Nanobody mutations against a PaaI family thioesterase, worked through one trial at a time

The target is a PaaI family thioesterase from Lactobacillaceae.

Target sequence: MDLIKYLGIETIELTAQKVRLRLAVTPQVSQPAGLVHGGINCVLAETAASLGASYQLDKNQQAVGSQINTSHLCAVRQGWLWVQATPVRQGRRQEVWIARTYQKSPAETTSLSTVTLSIINST

Starting nanobody, with residues numbered sequentially along the chain: QVQLVQSGGGLVQAGGSLRLSCAASVRDFSDYLMGWYRQAPGKQRELVADIITPDNAKYADSGKGRFTISRDNAKNTVYLQMNRLKPEDTAVYYCHALNLFNAADKAWGQGTQVTVSS

Co-folded model of the target and the binder:
Amino acid sequence: MDLIKYLGIETIELTAQKVRLRLAVTPQVSQPAGLVHGGINCVLAETAASLGASYQLDKNQQAVGSQINTSHLCAVRQGWLWVQATPVRQGRRQEVWIARTYQKSPAETTSLSTVTLSIINST
Amino acid sequence: QVQLVQSGGGLVQAGGSLRLSCAASVRDFSDYLMGWYRQAPGKQRELVADIITPDNAKYADSGKGRFTISRDNAKNTVYLQMNRLKPEDTAVYYCHALNLFNAADKAWGQGTQVTVSS
């Protein structure tokens, strides 16, 4: 079972220009104090950017994450945690995406990430 | 890695219908976002429709109300039903698959020509 399935991450919208995922807040994504672990924000951001960058690639190309930077802005305790990712740059060898986690709307951001992906030939 | 084989397509008069099919060689077909794209001569490839689950399908404005995407997970097949076809729908249509749990696992179909005569 891969990490995305294990965490119950659902893909709601996926295009080359916009990705939206969500997960239900359950104990398996929470730290002992009952808050969502900050690392979950990173997983959501990385996953959304990777799917978006891969969306239109040929089978011999692969988007591989090379950097993620995440600011954790608000605590999350229950309900659904969403991510929306949009590209900043979609170059031939590199893509950079911005990802925002949120519970109500992307404007009410609970974390902000930049994700850099290298586009490489896969064999 | 997913492999796609398309069928359907051809020549049809304006107002007619066609159904495109795309079969995938995979174990867990439900893991894949499946889609249809098209590319007319001199134009960029554009999304026509895609589908994650039977209840989560999206349509481009150009085909909305006329085109229906569906999937049969038991047969590892995605379909595009195209009704009330217009000459503007003339293009090469491509099936697309992306594994939602492994983004390296993706493919494009070989393409099929749809020609709508006036």

Everything said here about structure or binding comes from computational prediction, and none of it has been measured.

Trial 1. The mutations were N56L + A103V. Our model estimated that together they boosted binding, so both were carried forward. Position 56 is in CDR2, where the asparagine side chain had hydrogen-bonded to the backbone of target residue I12. Leucine gave up that bond and made only light contact with T11 and I12. Position 103 is in CDR3, facing a target helix. Alanine had just reached S50, L51 and S54, while valine sat firmly against L51 and S54. A likely reason for the gain is the extra apolar surface, but the two mutations came together, so neither can be given the credit.

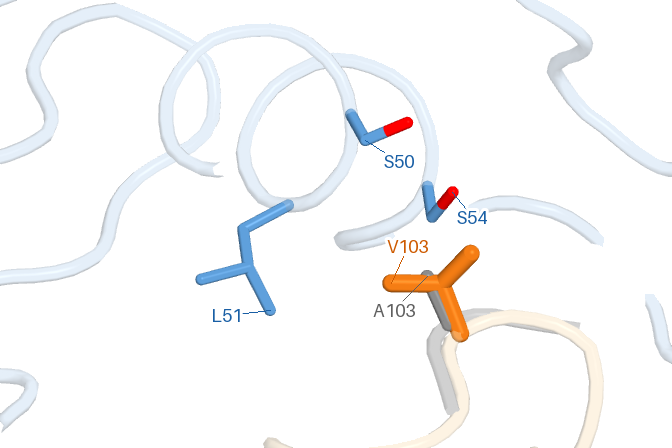
Close-up of A103V, with the old side chain in gray, the new one in orange and target residues S50, L51 and S54 in blue. The close-ups each come from a single predicted structure, whose polar contacts are dashed; the discussion ignores those that don't recur across predictions.

Trial 2. Variant V103Q, scored against the target, showed a predicted loss in affinity, and V103 stayed. Glutamine still lay against L51 and S54, the same two helix residues that valine had touched, so the list of contacts does not account for the drop. The plainest inference is about polarity: glutamine brings an amide group that is costly to bury beside a greasy residue such as L51, and no new hydrogen bond was predicted to pay for it.

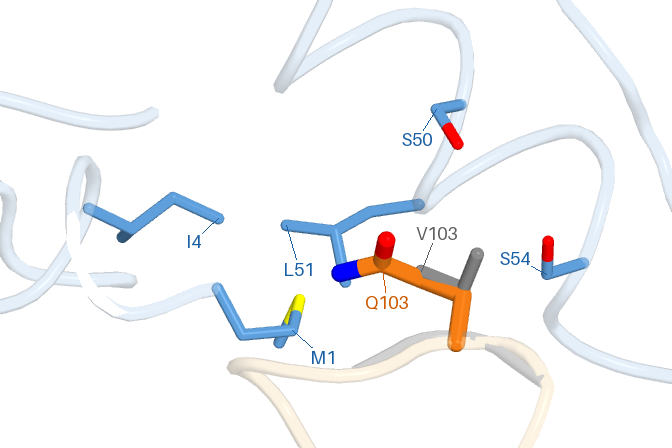
Close-up of V103Q, with target residues M1, I4, S50, L51 and S54.

Trial 3. L56G + L98P in the binder, when compared with the best design so far, produced much looser predicted binding, and neither was kept. L56 in CDR2 had been lightly touching T11 and I12. L98 in CDR3 had been resting against the ring of Y55 on the target. The variant could not be placed reliably on the target, so there are no new contacts to read. Glycine has no side chain to offer and proline stiffens a loop, so either could have done harm. This trial cannot say which did.

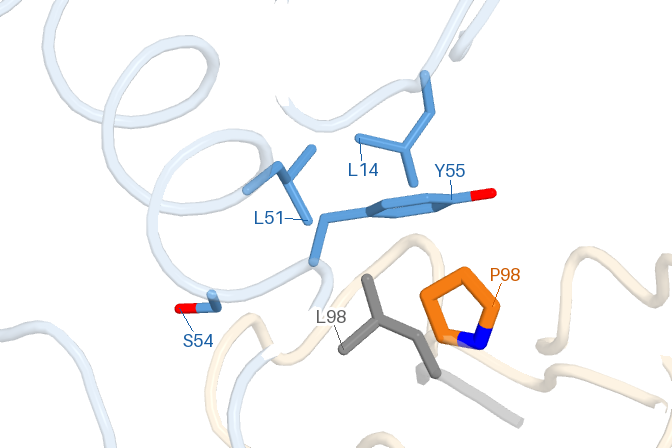
Close-up of L98P, with target residues L14, L51, S54 and Y55.

Trial 4. With L98R on the binder, predicted binding was far down vs. the best design so far, and L98 was retained. This time position 98 was changed alone. Leucine had been in apolar contact with Y55, and with arginine there the model found no dependable placement for the binder. The probable reason is that a long, charged side chain is a poor substitute for a compact greasy one at a spot lined by L14, L51 and Y55.

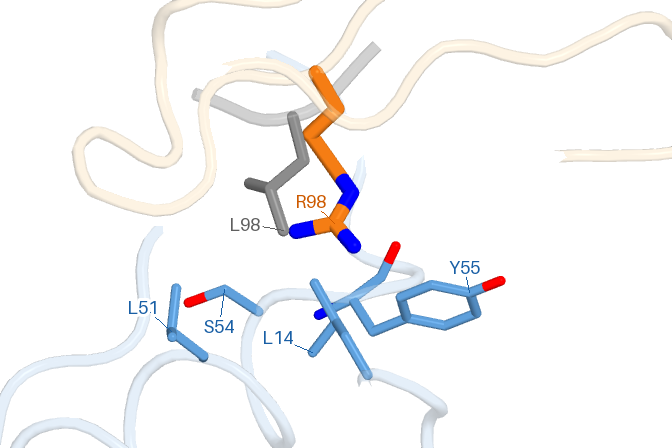
Close-up of L98R, with target residues L14, L51, S54 and Y55.

Trial 5. The mutations were M34L + V103A. Our model estimated that the pair left binding about the same, and the best design so far stood unchanged. Position 34, in CDR1, had no steady contact with the target either before or after. At 103, alanine kept its contact with L51 but lost the one with S54. Elsewhere, framework residue W108 gained a hydrogen bond to the backbone of L57, while K58 in CDR2 lost its contact with T15. These small gains and losses may have balanced out. Because M34L was also present, the result does not show cleanly what V103A does alone.

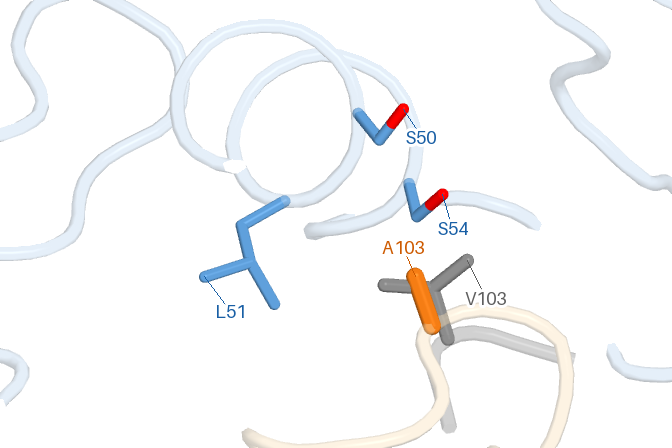
Close-up of V103A, with target residues S50, L51 and S54.

Trial 6. Variant L100M, scored against the target, showed a large predicted loss in affinity and was dropped. Position 100 is in CDR3, where leucine sat against T11 on a target strand. Methionine touched the same residue, and the only listed loss was K58's contact with T15, some way off in CDR2. That seems too little to explain so large a drop. Methionine is longer and more flexible than leucine, so it may fit less well in a tight space, but the contacts do not demonstrate this.

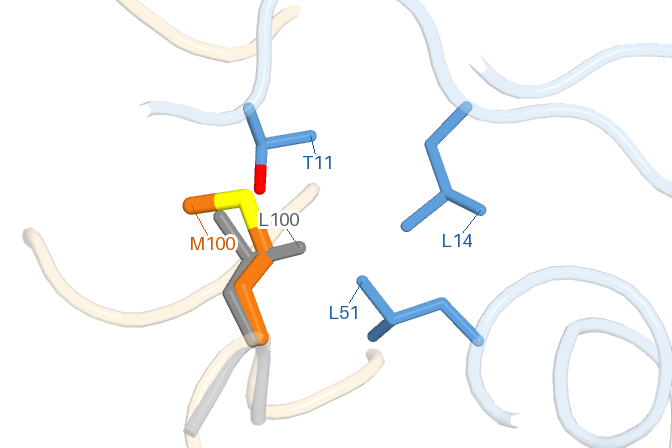
Close-up of L100M, with target residues T11, L14 and L51.

Trial 7. D31N + D50E in the binder, when compared with the best design so far, produced far looser predicted binding, and both were rejected. D31 in CDR1 had formed a salt bridge with the target's K5, and D50 in CDR2 had hydrogen-bonded to Y55. No trustworthy placement was predicted for the variant, so the fate of each contact is unknown. Asparagine removes the negative charge that had paired with K5, whereas glutamate keeps the charge at 50 but makes the side chain longer. The first change looks the more serious on charge alone, yet the pair leaves the question open.

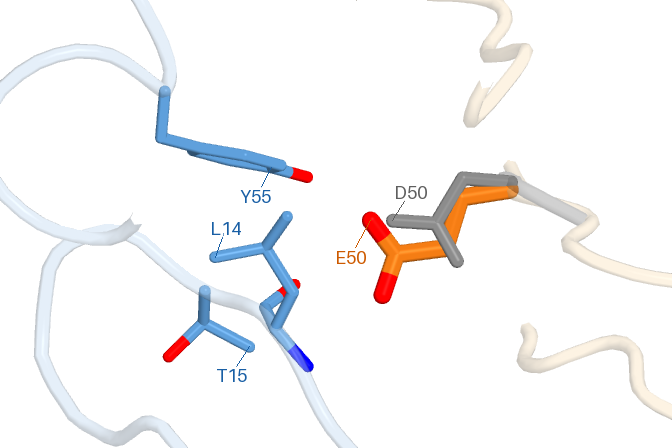
Close-up of D50E, with the variant laid onto the earlier design's pose and target residues L14, T15 and Y55 drawn.

Trial 8. With D50M on the binder, predicted binding was down vs. the best design so far, and D50 stayed. The aspartate's hydrogen bond to Y55 disappeared. Methionine made apolar contact with T15 and Y55 instead, and K58 lost its own contact with T15. The likely lesson is that greasy contact here did not make up for the lost polar one. Y55 has a hydroxyl group as well as a ring, and methionine can serve only the ring.

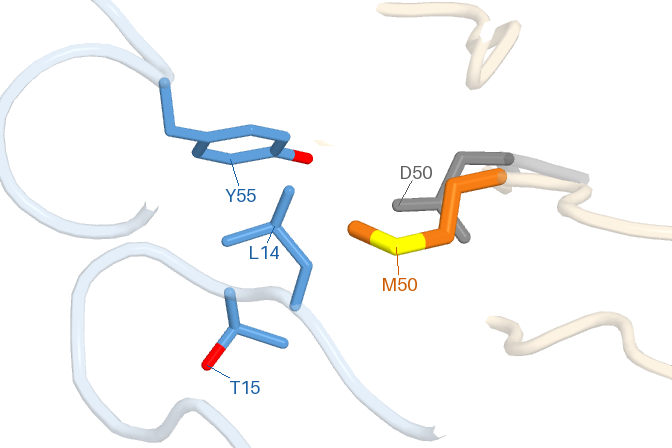
Close-up of D50M, with target residues L14, T15 and Y55.

Trial 9. The mutations were I52S + K58Y. Our model estimated that together they greatly diminished binding, and neither went forward. Both positions are in CDR2, facing target strands: I52 had lain against T11, and K58 against T15. The variant had no reliable predicted placement, so its contacts cannot be compared. Serine is smaller and more polar than isoleucine and would be expected to give up apolar contact. Tyrosine swaps a charged, flexible chain for a bulky ring. Either might be to blame, and nothing here separates them.

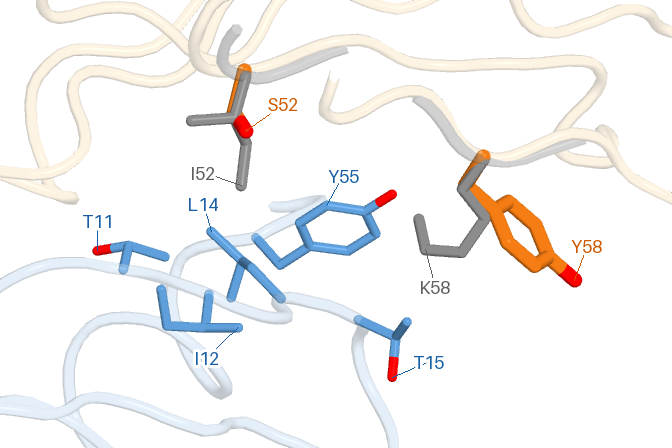
Close-up of K58Y and I52S, with the variant laid onto the earlier design's pose and target residues T11, I12, L14, T15 and Y55 drawn.

Trial 10. Variant L56M, scored against the target, showed a predicted gain in affinity and became the best design so far. Leucine at this CDR2 position had only grazed T11 and I12, while methionine settled properly against I12. Its longer apolar chain probably reaches that isoleucine better. Two other contacts shifted as well: W108 gained a hydrogen bond to the backbone of L57, and Y37 in the framework lost one to Y55. Since L56M was the only mutation, the gain belongs to it, though part of the effect may be indirect.

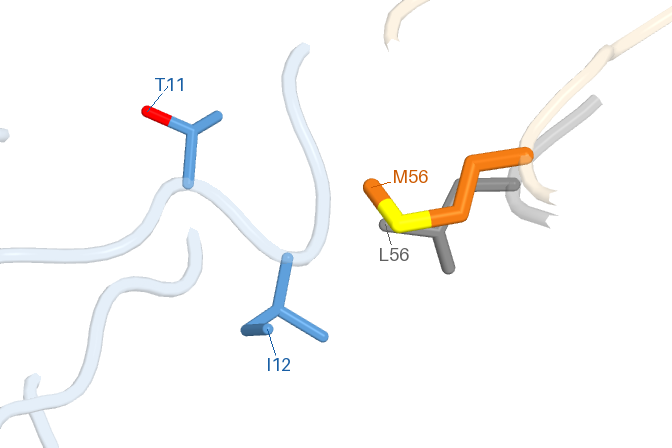
Close-up of L56M, with target residues T11 and I12.

Trial 11. D28T + L98F in the binder, when compared with the best design so far, produced roughly equivalent predicted binding, so the design was not updated. D28 in CDR1 had only brushed K5, and threonine made no steady contact. At 98, leucine now sat against S54, and phenylalanine spread over L14, L51, S54 and Y55. That looks like an improvement, but D50 lost its hydrogen bond to Y55 and W108 lost its bond to the backbone of L57, even as Y37 regained one to Y55. The larger ring may have bought contact at its neighbors' expense.

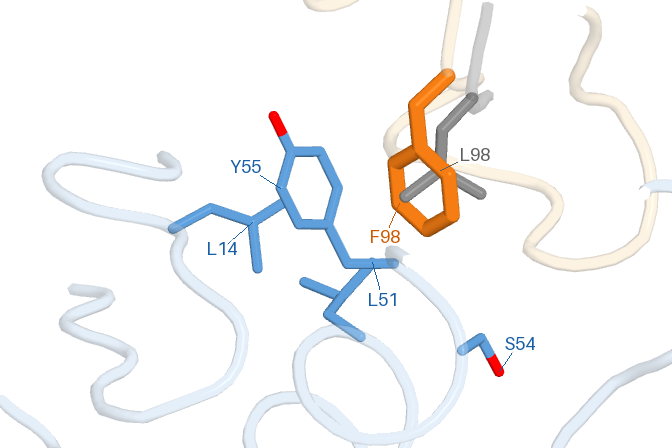
Close-up of L98F, with target residues L14, L51, S54 and Y55.

Trial 12. With L98S on the binder, predicted binding was far down vs. the best design so far, and L98 was kept. The leucine had been touching S54, and the serine variant could not be placed with any certainty. Serine is small and polar, so it probably cannot fill the apolar space that leucine occupies.

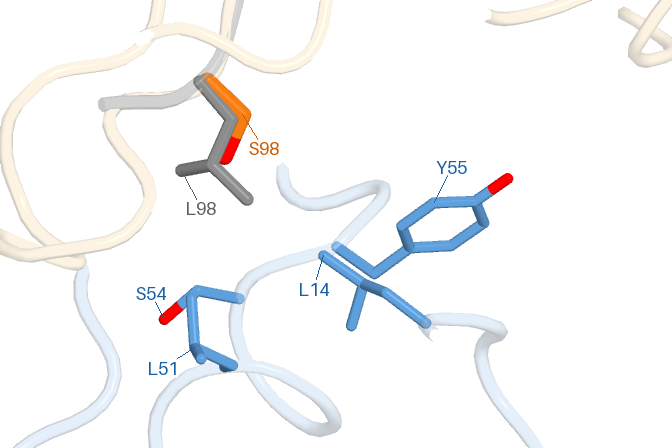
Close-up of L98S, with the variant laid onto the earlier design's pose and target residues L14, L51, S54 and Y55 drawn.

Trial 13. The mutation was F101I, in CDR3. Our model estimated that it diminished binding, and F101 remained. Phenylalanine had covered I4 and K5 on the target's first helix. Isoleucine touched both of those and D2 as well, and Y37 picked up a hydrogen bond to Y55, so the contacts listed give no reason for the loss. One possibility is that isoleucine lacks the broad, flat aromatic face that phenylalanine can lay over the helix.

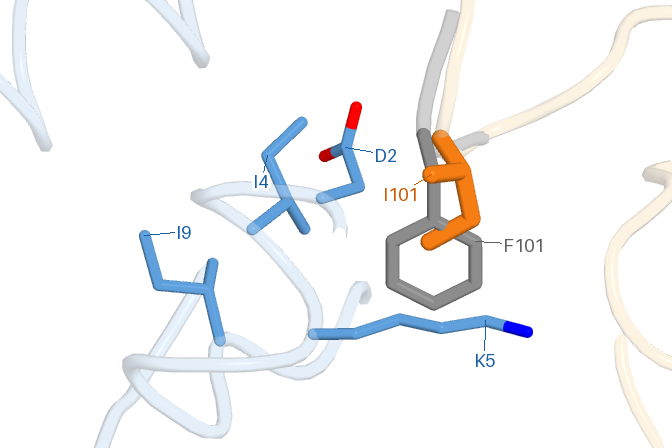
Close-up of F101I, with target residues D2, I4, K5 and I9.

Trial 14. Variant D31N, scored against the target, showed a large predicted loss in affinity and was not adopted. Here the CDR1 change was tested alone. Asparagine is almost the same size as aspartate and still hydrogen-bonded to K5, but it is neutral, so the salt bridge was gone. The inference is that K5 needs a negative charge opposite it, and a hydrogen bond alone is a weak replacement.

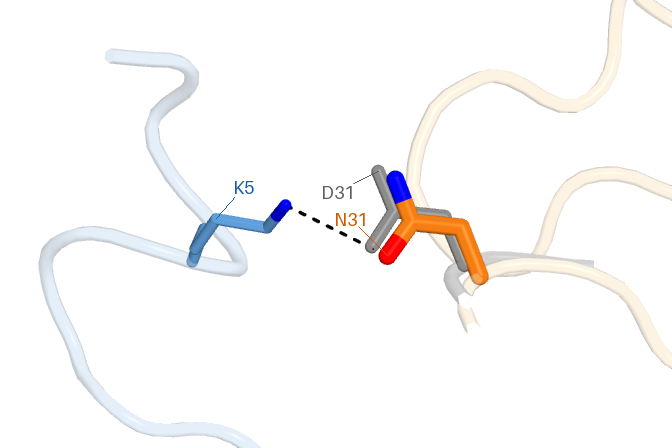
Close-up of D31N, with target residue K5.

Trial 15. K106F in the binder, when compared with the best design so far, produced tighter predicted binding and was carried forward. Position 106 is in CDR3, near a target loop. The lysine side chain had hydrogen-bonded to the backbone of Q61. Phenylalanine gave that up and lay across L57, D58 and K59. The broad ring probably gains more from covering this stretch of loop than the single hydrogen bond had supplied.

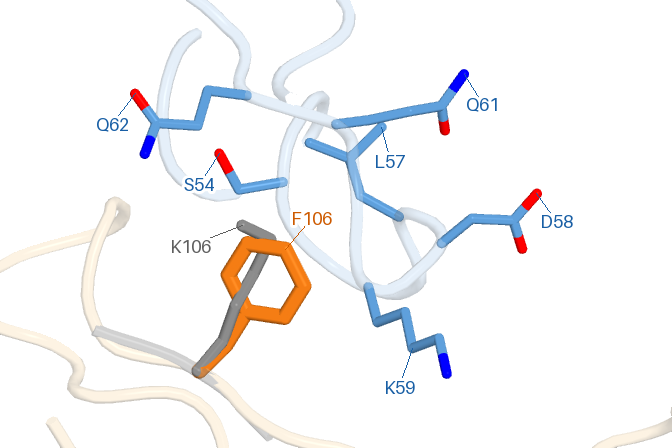
Close-up of K106F, with target residues S54, L57, D58, K59, Q61 and Q62.

Trial 16. With D28E on the binder, predicted binding was about flat vs. the best design so far, and D28 stayed. Aspartate had made only slight contact with K5, and glutamate did no more. Both carry a negative charge, and the extra length brought no firmer contact, so an unchanged result is what one would expect.

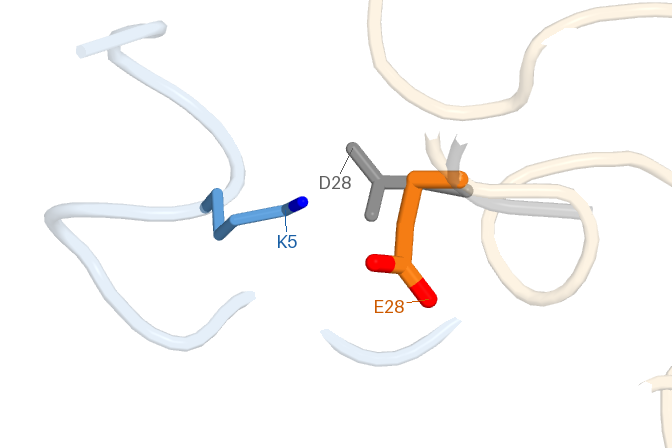
Close-up of D28E, with target residue K5.

Trial 17. The mutation was F106N. Our model estimated that it diminished binding, and F106 was retained. The phenylalanine had been covering L57, D58 and K59, while asparagine made no steady contact with the target. A short polar side chain probably cannot cover the loop as the ring does.

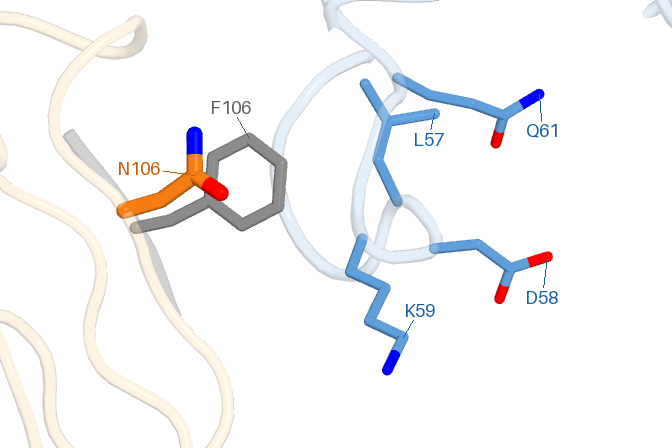
Close-up of F106N, with target residues L57, D58, K59 and Q61.

The overall best is therefore the starting nanobody with N56M + A103V + K106F, predicted to bind far better than the start: QVQLVQSGGGLVQAGGSLRLSCAASVRDFSDYLMGWYRQAPGKQRELVADIITPDMAKYADSGKGRFTISRDNAKNTVYLQMNRLKPEDTAVYYCHALNLFNVADFAWGQGTQVTVSS

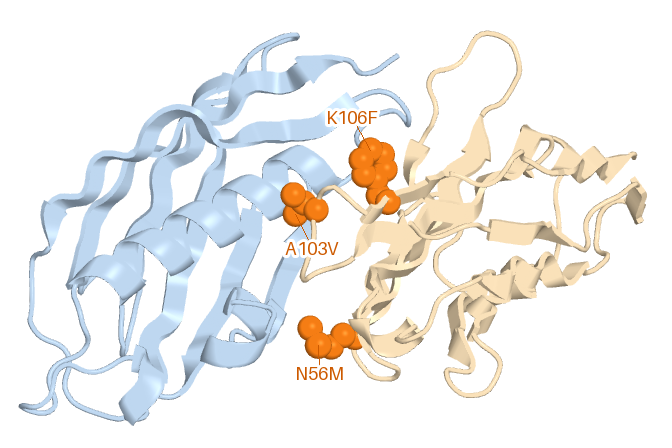
The whole final complex, with the target in pale blue, the binder in pale orange and the side chains that differ from the start as orange spheres.

What does this target want from a binder? The predictions favor a mostly apolar surface with a few well-placed polar contacts. The clearest requirement is a negative charge at 31, opposite K5, because removing the charge alone was predicted to be very costly. D50, which hydrogen-bonds to Y55, also looks worth keeping: methionine was worse there, while glutamate was tried only alongside D31N and remains unjudged.

In CDR3, position 98 wants an apolar side chain. Arginine and serine each failed badly by prediction, and proline did too, though only together with L56G. Phenylalanine seemed tolerable, but it was tested with D28T. Leucine at 100 should stay, even though the contacts do not show why methionine was so much worse. Phenylalanine was favored over isoleucine at 101, against I4 and K5. At 103, beside L51 and S54, a small apolar residue suits better than glutamine. Valine is the current choice, and alanine came out about level in a paired test. At 106, an aromatic ring over L57, D58 and K59 was favored over both lysine and asparagine.

In CDR2, methionine at 56 was preferred to leucine for reaching I12. I52 and K58 are best left alone for now, since changing both was predicted to be very harmful and the cause was never separated. Position 28 appears forgiving and is a poor place to look for gains.

The main things to avoid are neutralizing D31, putting polar or charged groups at 98, and assuming that a similar list of contacts means similar binding. Trials 2, 6 and 13 all kept their local contacts and were still predicted to be worse.